# Substitutions in a helical minibinder against a GIY-YIG domain protein

The starting design was an 83-residue, three-helix minibinder, modelled against a GIY-YIG domain-containing protein from Pseudomonadota.

Target sequence: MGIERIYFVYLLASRPFGTLYVGVTNDLIARSYDHRTGAIPGFTKKYGVHRLVWFEQHSSIETAMLREKRIKRWRREWKFNLIENTNRHWEDYYPRLLEAGWFAVRDSVGR

Starting binder: DEERERRIRRYKERSEELHEEVNRKVDELEFRGLFGGSDEIEDELHNAFTFAEAAYDAYVRGEISEAELEEFIEALESLLEQA

Predicted complex (target, then binder):
């Protein structure tokens, strides 16, 4: 009945080939905002990990969490490949999310 | 120069070993998690490893000192021992 939720597995980067962060959310814009504003002092500010360089839509929290856990244990180079497969230049998707929503970004990168 | 390159290689090997150790610990915790909550400890391990990776790359780029890199690695190793 309430199964029409959308979840995202996402990757943030401080810069191309920089610090990576893997997460899961049901609100990609709000979560990206939290990372960018440094709502928690410390590590986020220190590394500036806020460029949204990859995301993937899921229809269940269970598949999203499993995907997140698998990606977290990947070698760093494999995460680079994942990003570059759809985002060769490590573009930050956040400005486009604000303007047009996640579906527009997905359609422009074929996800 | 040559000494720095040897340090970089040594840290790369250590990082690879730590990556495997983190994954083994997470596997162990997930098995136990079928009987109780381990998600907070798993998140702490992943976050600590992610920061150590970033510190390693920053060290390679000359952005932080070896002492700063060691602080992140020691924090990760301490967490692995506690978990």
């Amino acid at each position: 009945m309430g199964i029409e939720r959308i979840y995202f597995v996402y990757l943030l980067a401080s810069r191309p080939f920089g610090t990576l962060y893997v997460g899961v959310t049901n609100d990609l814009i709000a979560r990206s905002y939290d990372h960018r504003t440094g709502a928690i002092p410390g590590f986020t500010k220190k590394y500036g990990v806020h460029r949204l360089v990859w995301f993937e839509q899921h229809s269940s929290i269970e598949t999203a969490m499993l995907r997140e856990k698998r990606i977290k244990r990947w070698r760093r180079e494999w995460k680079f490949n994942l990003i570059e497969n759809t985002n060769r230049h490590w573009e930050d998707y956040y400005p486009r999310l604000l303007e047009a929503g996640w579906f527009a970004v997905r359609d422009s990168v074929g996800r | 120069d040559e000494e720095r390159e040897r340090r970089i290689r040594r840290y790369k090997e250590r990082s690879e070993e730590l990556h495997e150790e983190v994954n083994r610990k997470v596997d162990e915790l997930e098995f136990r998690g079928l009987f109780g909550g381990s998600d907070e400890i798993e998140d702490e391990l992943h976050n600590a490893f992610t920061f150590a990776e970033a510190a390693y790359d920053a060290y390679v780029r000359g952005e932080i000192s070896e002492a700063e890199l060691e602080e992140f690695i020691e924090a990760l190793e301490s967490l692995l021992e506690q978990a």

The binder's first two helices lay against a basic stretch of the target, where Lys69, Lys72, Arg73 and Arg76 all met acidic side chains. The second helix also covered the target's Thr19, Phe43 and Tyr47, and the third reached that same tyrosine. All structures and outcomes here are model predictions, untested by experiment.

Each design was compared with the running best, initially the starting binder. Residues belong to the binder unless marked as the target's.

## 1. p.His19Trp, p.Asp27Glu, p.Ala55Val and p.Glu63Tyr

His19 hydrogen-bonded to the backbone of target Arg73 and rested against target Arg75. Asp27 and Glu63 formed salt bridges with target Arg73 and Arg15, respectively, while Ala55 had no steady partner. This variant was predicted to bind worse. No reliable pose emerged, so the responsible substitution remained unclear.

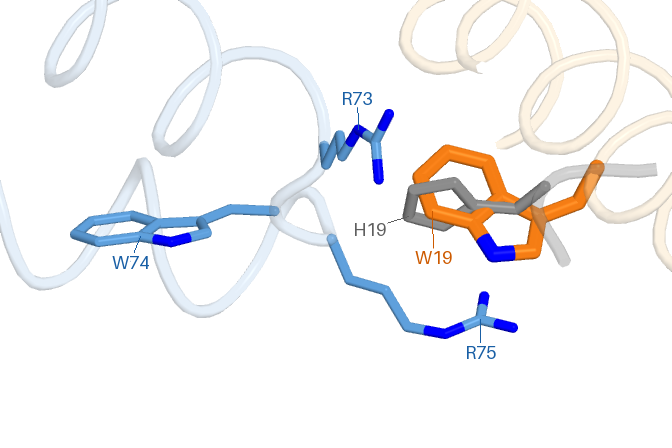
p.His19Trp beside target Arg73, Trp74 and Arg75, with the old side chain gray, the new one orange and target residues blue. The close-ups each come from a single predicted structure, whose polar contacts are dashed; the description keeps to bonds found in a majority of the models.

## 2. p.Asp27Gly

Asp27 paired with target Arg73. My read of the prediction: a loss in affinity. The binder could not be placed with confidence. Glycine removes the charge and favors helices poorly, and either could have mattered.

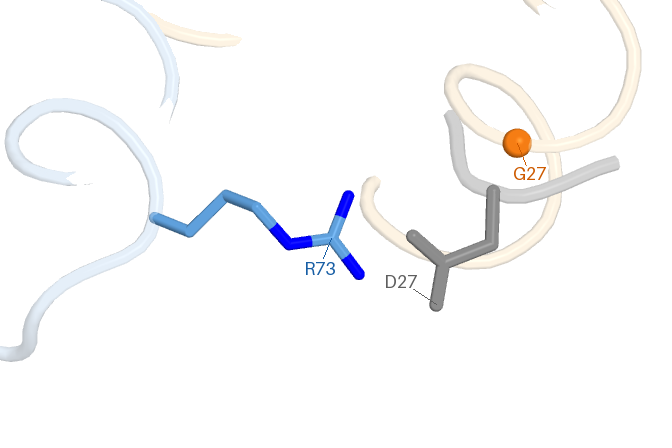
p.Asp27Gly beside target Arg73.

## 3. p.Thr50Ser and p.Ala54Gly

Thr50 grazed target Leu20, and Ala54 sat against target Thr19 and Tyr47. With both substitutions present, the modelled hold tightened greatly, making this the running best.

Ser50 hydrogen-bonded to the backbone of target Leu20, while Gly54 only brushed target Thr19 and Arg76. His46 gained contact with target Arg73, and Asn47 with target Tyr21. Smaller side chains may have let the helix settle closer, though neither was tested alone.

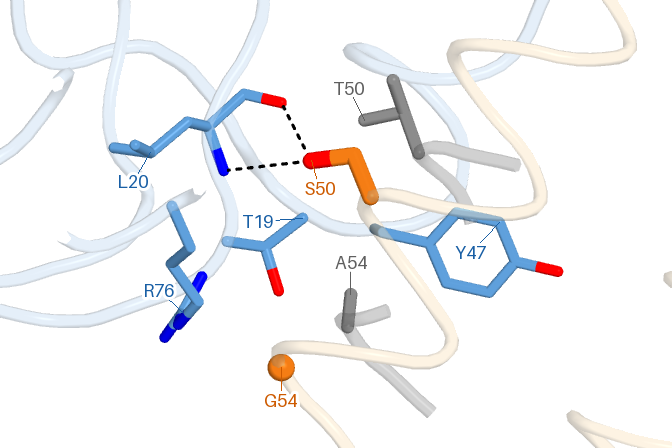
p.Thr50Ser and p.Ala54Gly with target Thr19, Leu20, Tyr47 and Arg76.

## 4. p.His46Tyr, p.Asn47Met, p.Asp57His and p.Arg61Trp

His46 leaned on target Lys72 and Arg73, and Asn47 on target Tyr21 and Phe43. Asp57 bridged to target Arg76, while Arg61 sat near the like-charged target Arg15. When these substitutions went in, predicted affinity fell sharply.

Tyr46 and Met47 kept the same partners, but His57 only skimmed target Phe17 and Arg76, and Trp61 made no lasting contact. The lost salt bridge was a plausible cause.

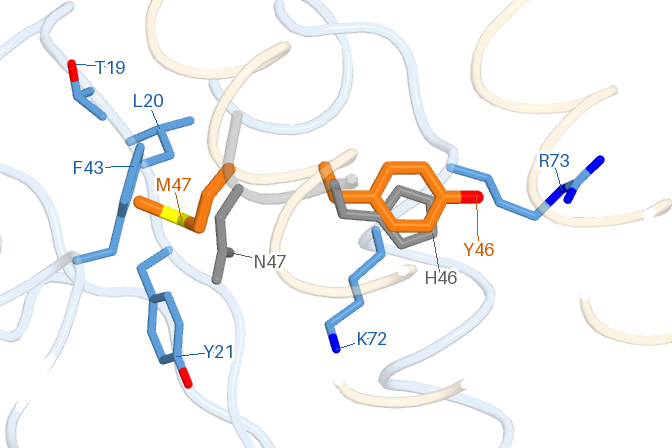
p.His46Tyr and p.Asn47Met with target Tyr21, Phe43, Lys72 and Arg73.

## 5. p.Phe51Trp and p.Glu53Lys

Phe51 nestled against target Thr19, Phe43 and Tyr47, and Glu53 lay along target Arg76. The pair severely compromised predicted affinity and left no dependable pose. Tryptophan may have crowded its site, or lysine may have repelled the arginine.

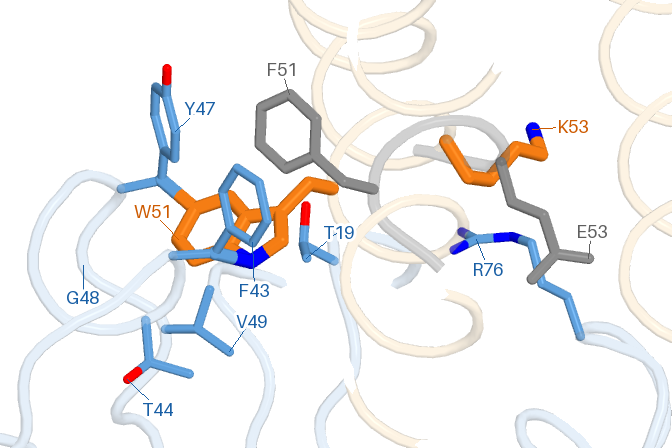
p.Phe51Trp and p.Glu53Lys with target Thr19, Phe43, Tyr47 and Arg76.

## 6. p.His19Asp and p.Phe51Tyr

His19 held the backbone of target Arg73, and Phe51 covered target Thr19, Phe43 and Tyr47. The computed call: far worse. Without a trustworthy pose, I could not separate losing the histidine ring from adding the tyrosine hydroxyl.

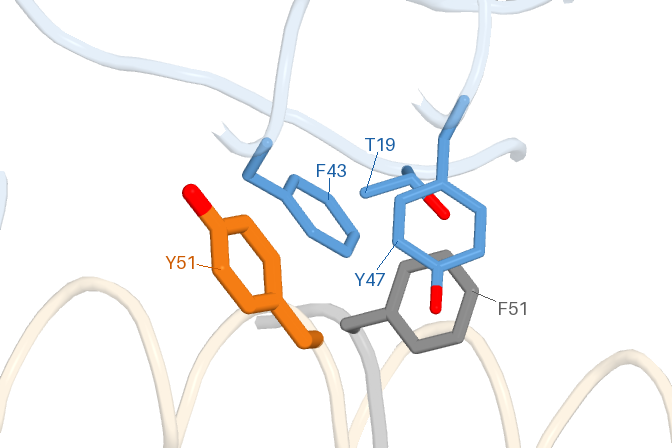
p.Phe51Tyr with target Thr19, Phe43 and Tyr47.

## 7. p.Asp27Glu, p.Glu30Gln, p.Arg61Leu and p.Glu63Asn

Asp27, Glu30 and Glu63 paired with target Arg73, Lys69 and Arg15, respectively, and Arg61 also neighbored that last arginine. The variant was expected to bind much worse, and its placement was uncertain. Neutralizing acids that faced a basic surface probably contributed.

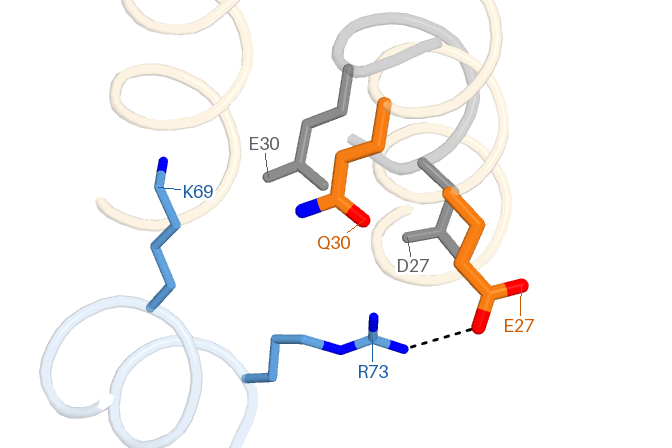
p.Asp27Glu and p.Glu30Gln with target Lys69 and Arg73.

## 8. p.Glu30Asp, p.Ser50Phe, p.Glu53Gln and p.Arg61Tyr

Glu30 bridged to target Lys69, and Ser50 bonded to the backbone of target Leu20. Glu53 touched target Arg76, and Arg61 lay near target Arg15. My read here: a large loss in predicted affinity. No convincing pose formed. Phe50 was my main suspect, since it put a bulky ring where a small hydroxyl had fitted.

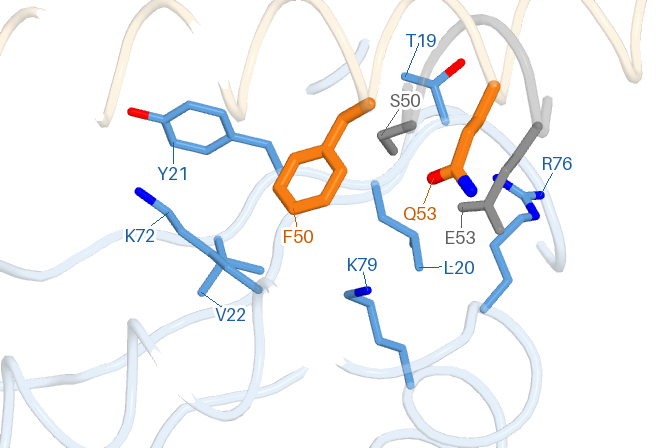
p.Ser50Phe and p.Glu53Gln with target Leu20, Tyr21, Lys72 and Arg76.

## 9. p.Phe72Ala

Phe72, on the third helix, had touched target Tyr47 at the start but had no steady partner in the running best. With alanine there, the predicted hold tightened, and this became the running best. Ala72 made no regular target contact either, so the contacts did not explain the gain.

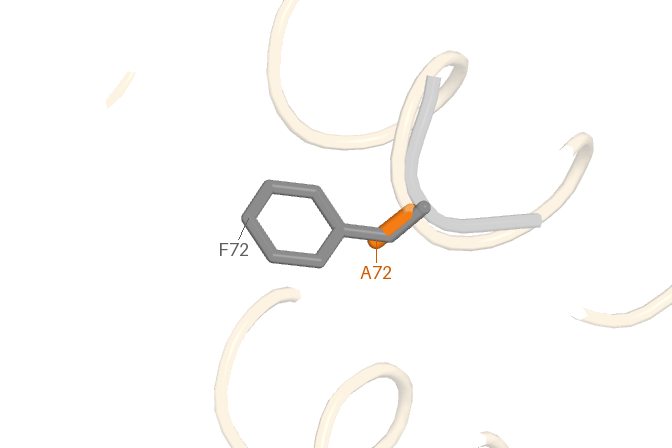
p.Phe72Ala, with no target residue close enough to draw.

## 10. p.Glu40Ala, p.Glu42Lys, p.His46Phe and p.Gln82Ala

Of these residues, only His46 now consistently touched the target, at its Lys72 and Arg73. With the substitutions in, computed affinity fell.

Phe46 kept both partners, the others stayed uninvolved, and Glu30 gained a salt bridge to target Arg73. The contacts did not account for the loss, but a less negative binder may have suited this basic surface less well.

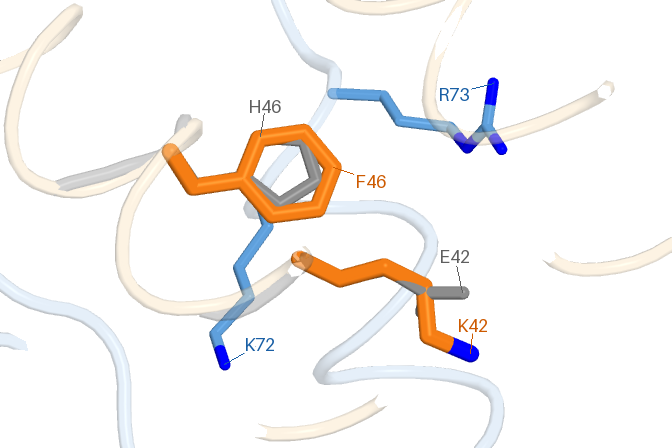
p.His46Phe and p.Glu42Lys with target Lys72 and Arg73.

## 11. p.Phe51His

Phe51 rested on target Phe43 and Tyr47. The substitution spared predicted affinity, and the running best stood. His51 kept only the tyrosine contact, suggesting that a smaller, more polar ring sufficed.

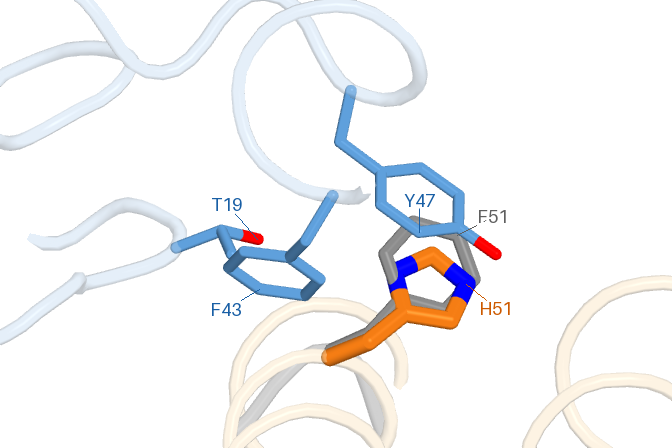
p.Phe51His with target Thr19, Phe43 and Tyr47.

## 12. p.His19Asn

His19 bonded to the backbone of target Arg73 and lay against target Arg75. The modelled call: far worse. Asn19 scarcely reached either. Asparagine can hydrogen-bond too, but apparently lacked the reach and flat ring this spot favored.

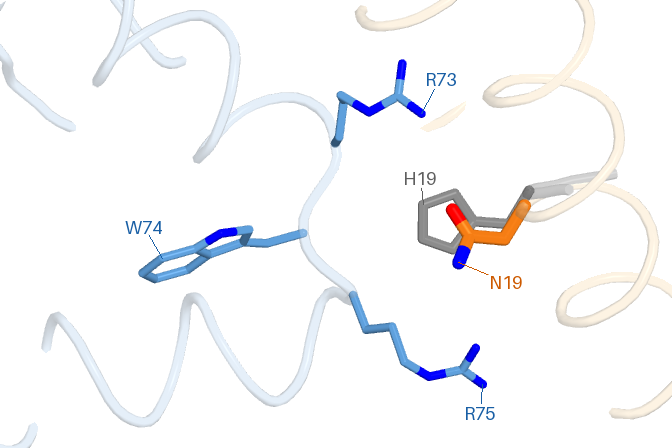
p.His19Asn with target Arg73, Trp74 and Arg75.

## 13. p.His19Asn and p.His46Phe

His19 engaged target Arg73 and Arg75, while His46 lay on target Lys72 and Arg73. This variant was predicted to bind worse, though less drastically than with p.His19Asn alone.

Asn19 only brushed target Arg75, and Phe46 kept its partners. Target Arg73 gained a hydrogen bond from Asn23 in place of simple packing, contact with Val26, and a salt bridge with Glu30. That rearrangement may have cushioned the loss.

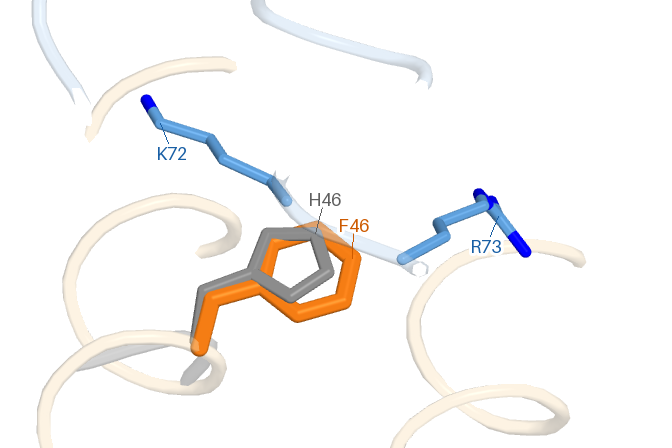
p.His46Phe with target Lys72 and Arg73.

## 14. p.Asp27Gln

Asp27 formed a salt bridge with target Arg73. My read of the model: a steep loss in affinity. Gln27 hardly met the arginine. Glutamine suits helices, so this result and the earlier glycine both pointed to the missing charge.

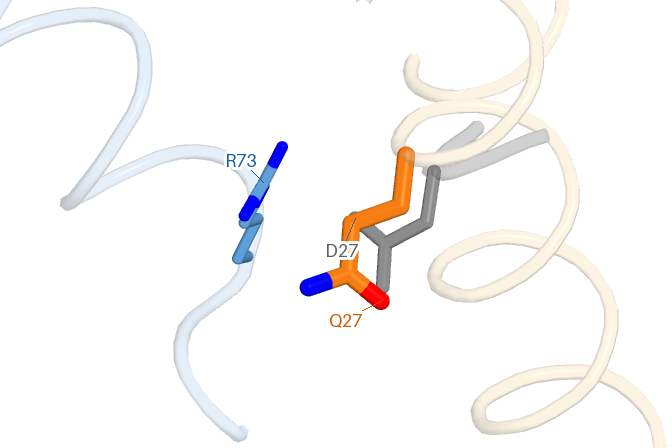
p.Asp27Gln beside target Arg73.

## 15. p.His46Tyr

His46 sat against target Lys72 and Arg73. With tyrosine present, the predicted hold stayed about the same, and the substitution was not kept. Tyr46 retained both contacts and hydrogen-bonded to the arginine, for no clear benefit. This suggested that design 4 had suffered from its other substitutions.

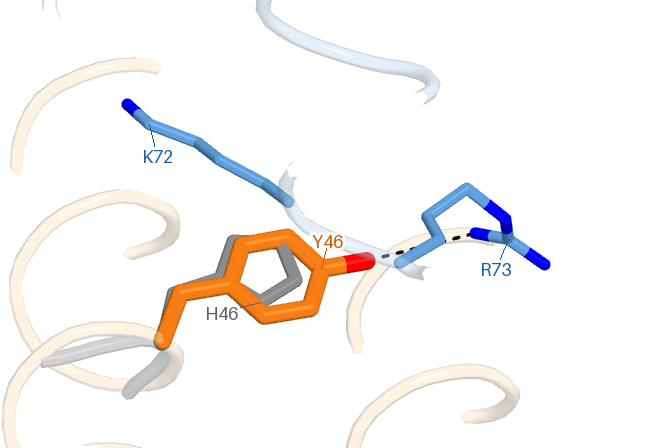
p.His46Tyr with target Lys72 and Arg73.

## 16. p.Asn47Gly and p.Glu53Leu

Asn47 contacted target Tyr21 and Phe43, and Glu53 target Arg76. When both were replaced, predicted affinity dropped steeply.

Gly47 merely grazed target Phe43 and Tyr47, while Leu53 still lay along the arginine. His46 lost target Arg73, and Phe51 traded target Phe43 for target Thr19. The helix may have shifted without Asn47, although the lost charge could also have mattered.

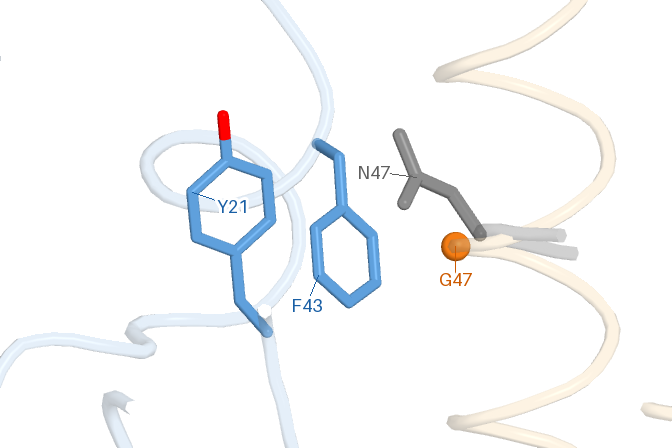
p.Asn47Gly with target Tyr21 and Phe43.

## 17. p.Asn23Ser, p.Glu30Leu, p.Phe51Thr and p.Glu63Gln

Asn23 touched target Arg73, and Phe51 target Phe43 and Tyr47. Glu30 and Glu63 paired with target Lys69 and Arg15. These substitutions badly compromised modelled affinity, leaving no credible pose. Losing charge and packing together was probably too costly.

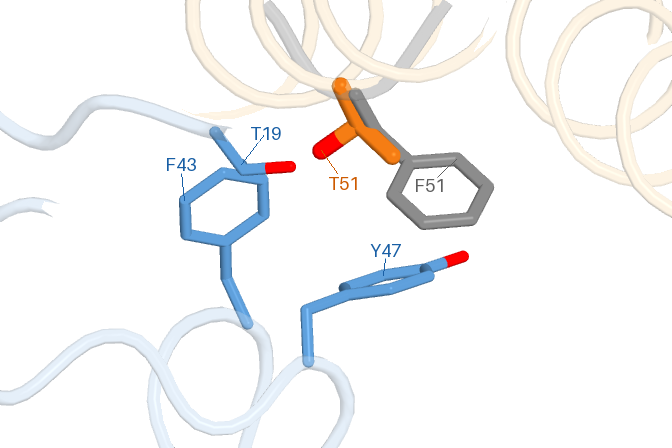
p.Phe51Thr with target Thr19, Phe43 and Tyr47.

## 18. p.Phe51Gln and p.Gly54Ala

Phe51 lay on target Phe43 and Tyr47, while Gly54 skimmed target Thr19 and Arg76. The predicted call: no real difference, so neither was kept.

Gln51 touched target Tyr47 and hydrogen-bonded to target Thr19, which Ala54 also contacted. In this combination, neither a ring at 51 nor glycine at 54 seemed essential.

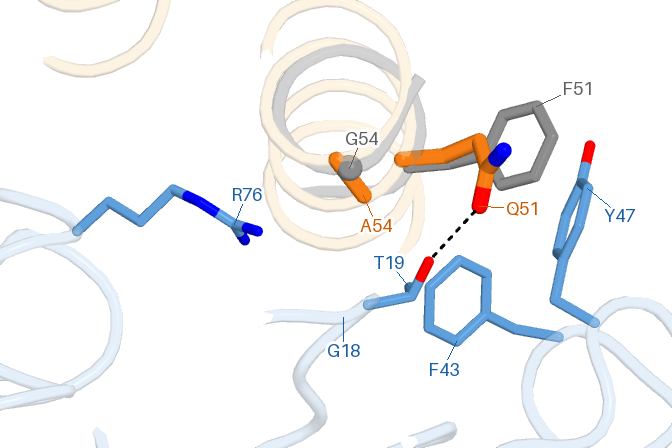
p.Phe51Gln and p.Gly54Ala with target Thr19, Phe43, Tyr47 and Arg76.

## 19. p.Glu2Ser, p.Ser15Leu, p.Asp43Glu and p.Phe51His

Glu2 and Ser15 had no steady target partners. Asp43 bridged to target Lys72, and Phe51 touched target Phe43 and Tyr47. This variant was predicted to bind better and became the running best.

Glu43 hydrogen-bonded to target Tyr21 instead, His51 rested on target Tyr47, and Ser2 and Leu15 stayed clear of the target. Since His51 alone had been neutral, the longer reach of Glu43 or helix stabilization by Leu15 may have helped, but neither was isolated.

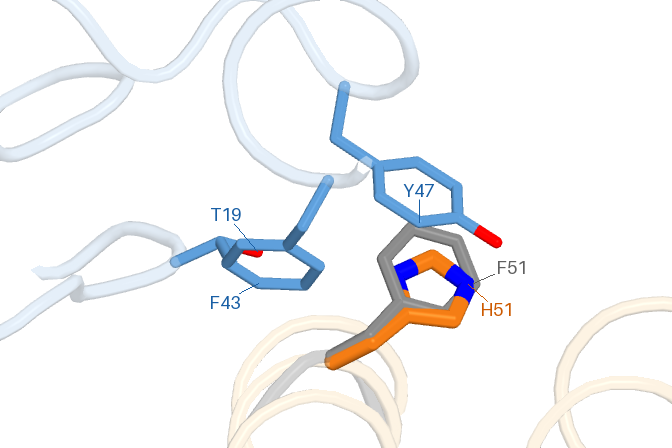
p.Phe51His with target Thr19, Phe43 and Tyr47.

## What the predictions favored

The overall best was design 19, carrying p.Glu2Ser, p.Ser15Leu, p.Asp43Glu, p.Thr50Ser, p.Phe51His, p.Ala54Gly and p.Phe72Ala. It was predicted to bind far better than the start, with a confidently modelled interface.

Final binder: DSERERRIRRYKERLEELHEEVNRKVDELEFRGLFGGSDEIEEELHNAFSHAEGAYDAYVRGEISEAELEEAIEALESLLEQA

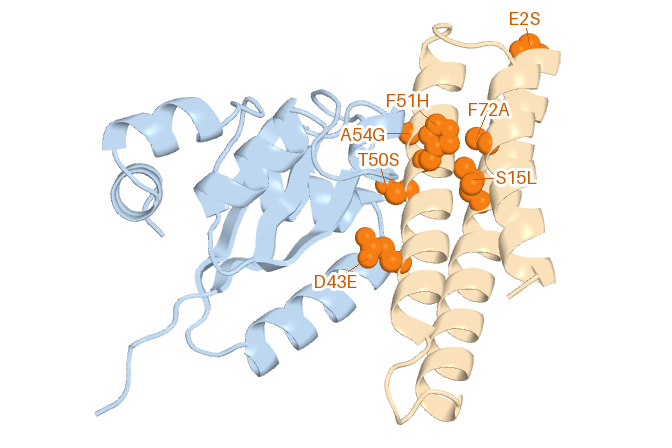
The final complex, with the target pale blue, the binder pale orange and side chains that differ from the start as orange spheres.

Single substitutions made the clearest case for keeping His19, against the target's Arg73 backbone and Arg75, and Asp27, paired with target Arg73. Combined substitutions gave weaker support for acids at 30, 53, 57 and 63, facing the target's Lys69, Arg76 and Arg15.

Along the second helix, the predictions favored a small hydroxyl at 50 for the target's Leu20 backbone and a small residue at 54. The best design also placed Glu43 and Asn47 against target Tyr21. Position 46 accepted histidine or tyrosine, and position 51 accepted phenylalanine, histidine or, alongside Ala54, glutamine. On the third helix, alanine was preferred to phenylalanine at 72.

The models argued against replacing His19 and against neutralizing or reversing the acids facing this basic surface. More tentatively, they disfavored bulk at 50, glycine at 47 and anything larger than phenylalanine at 51.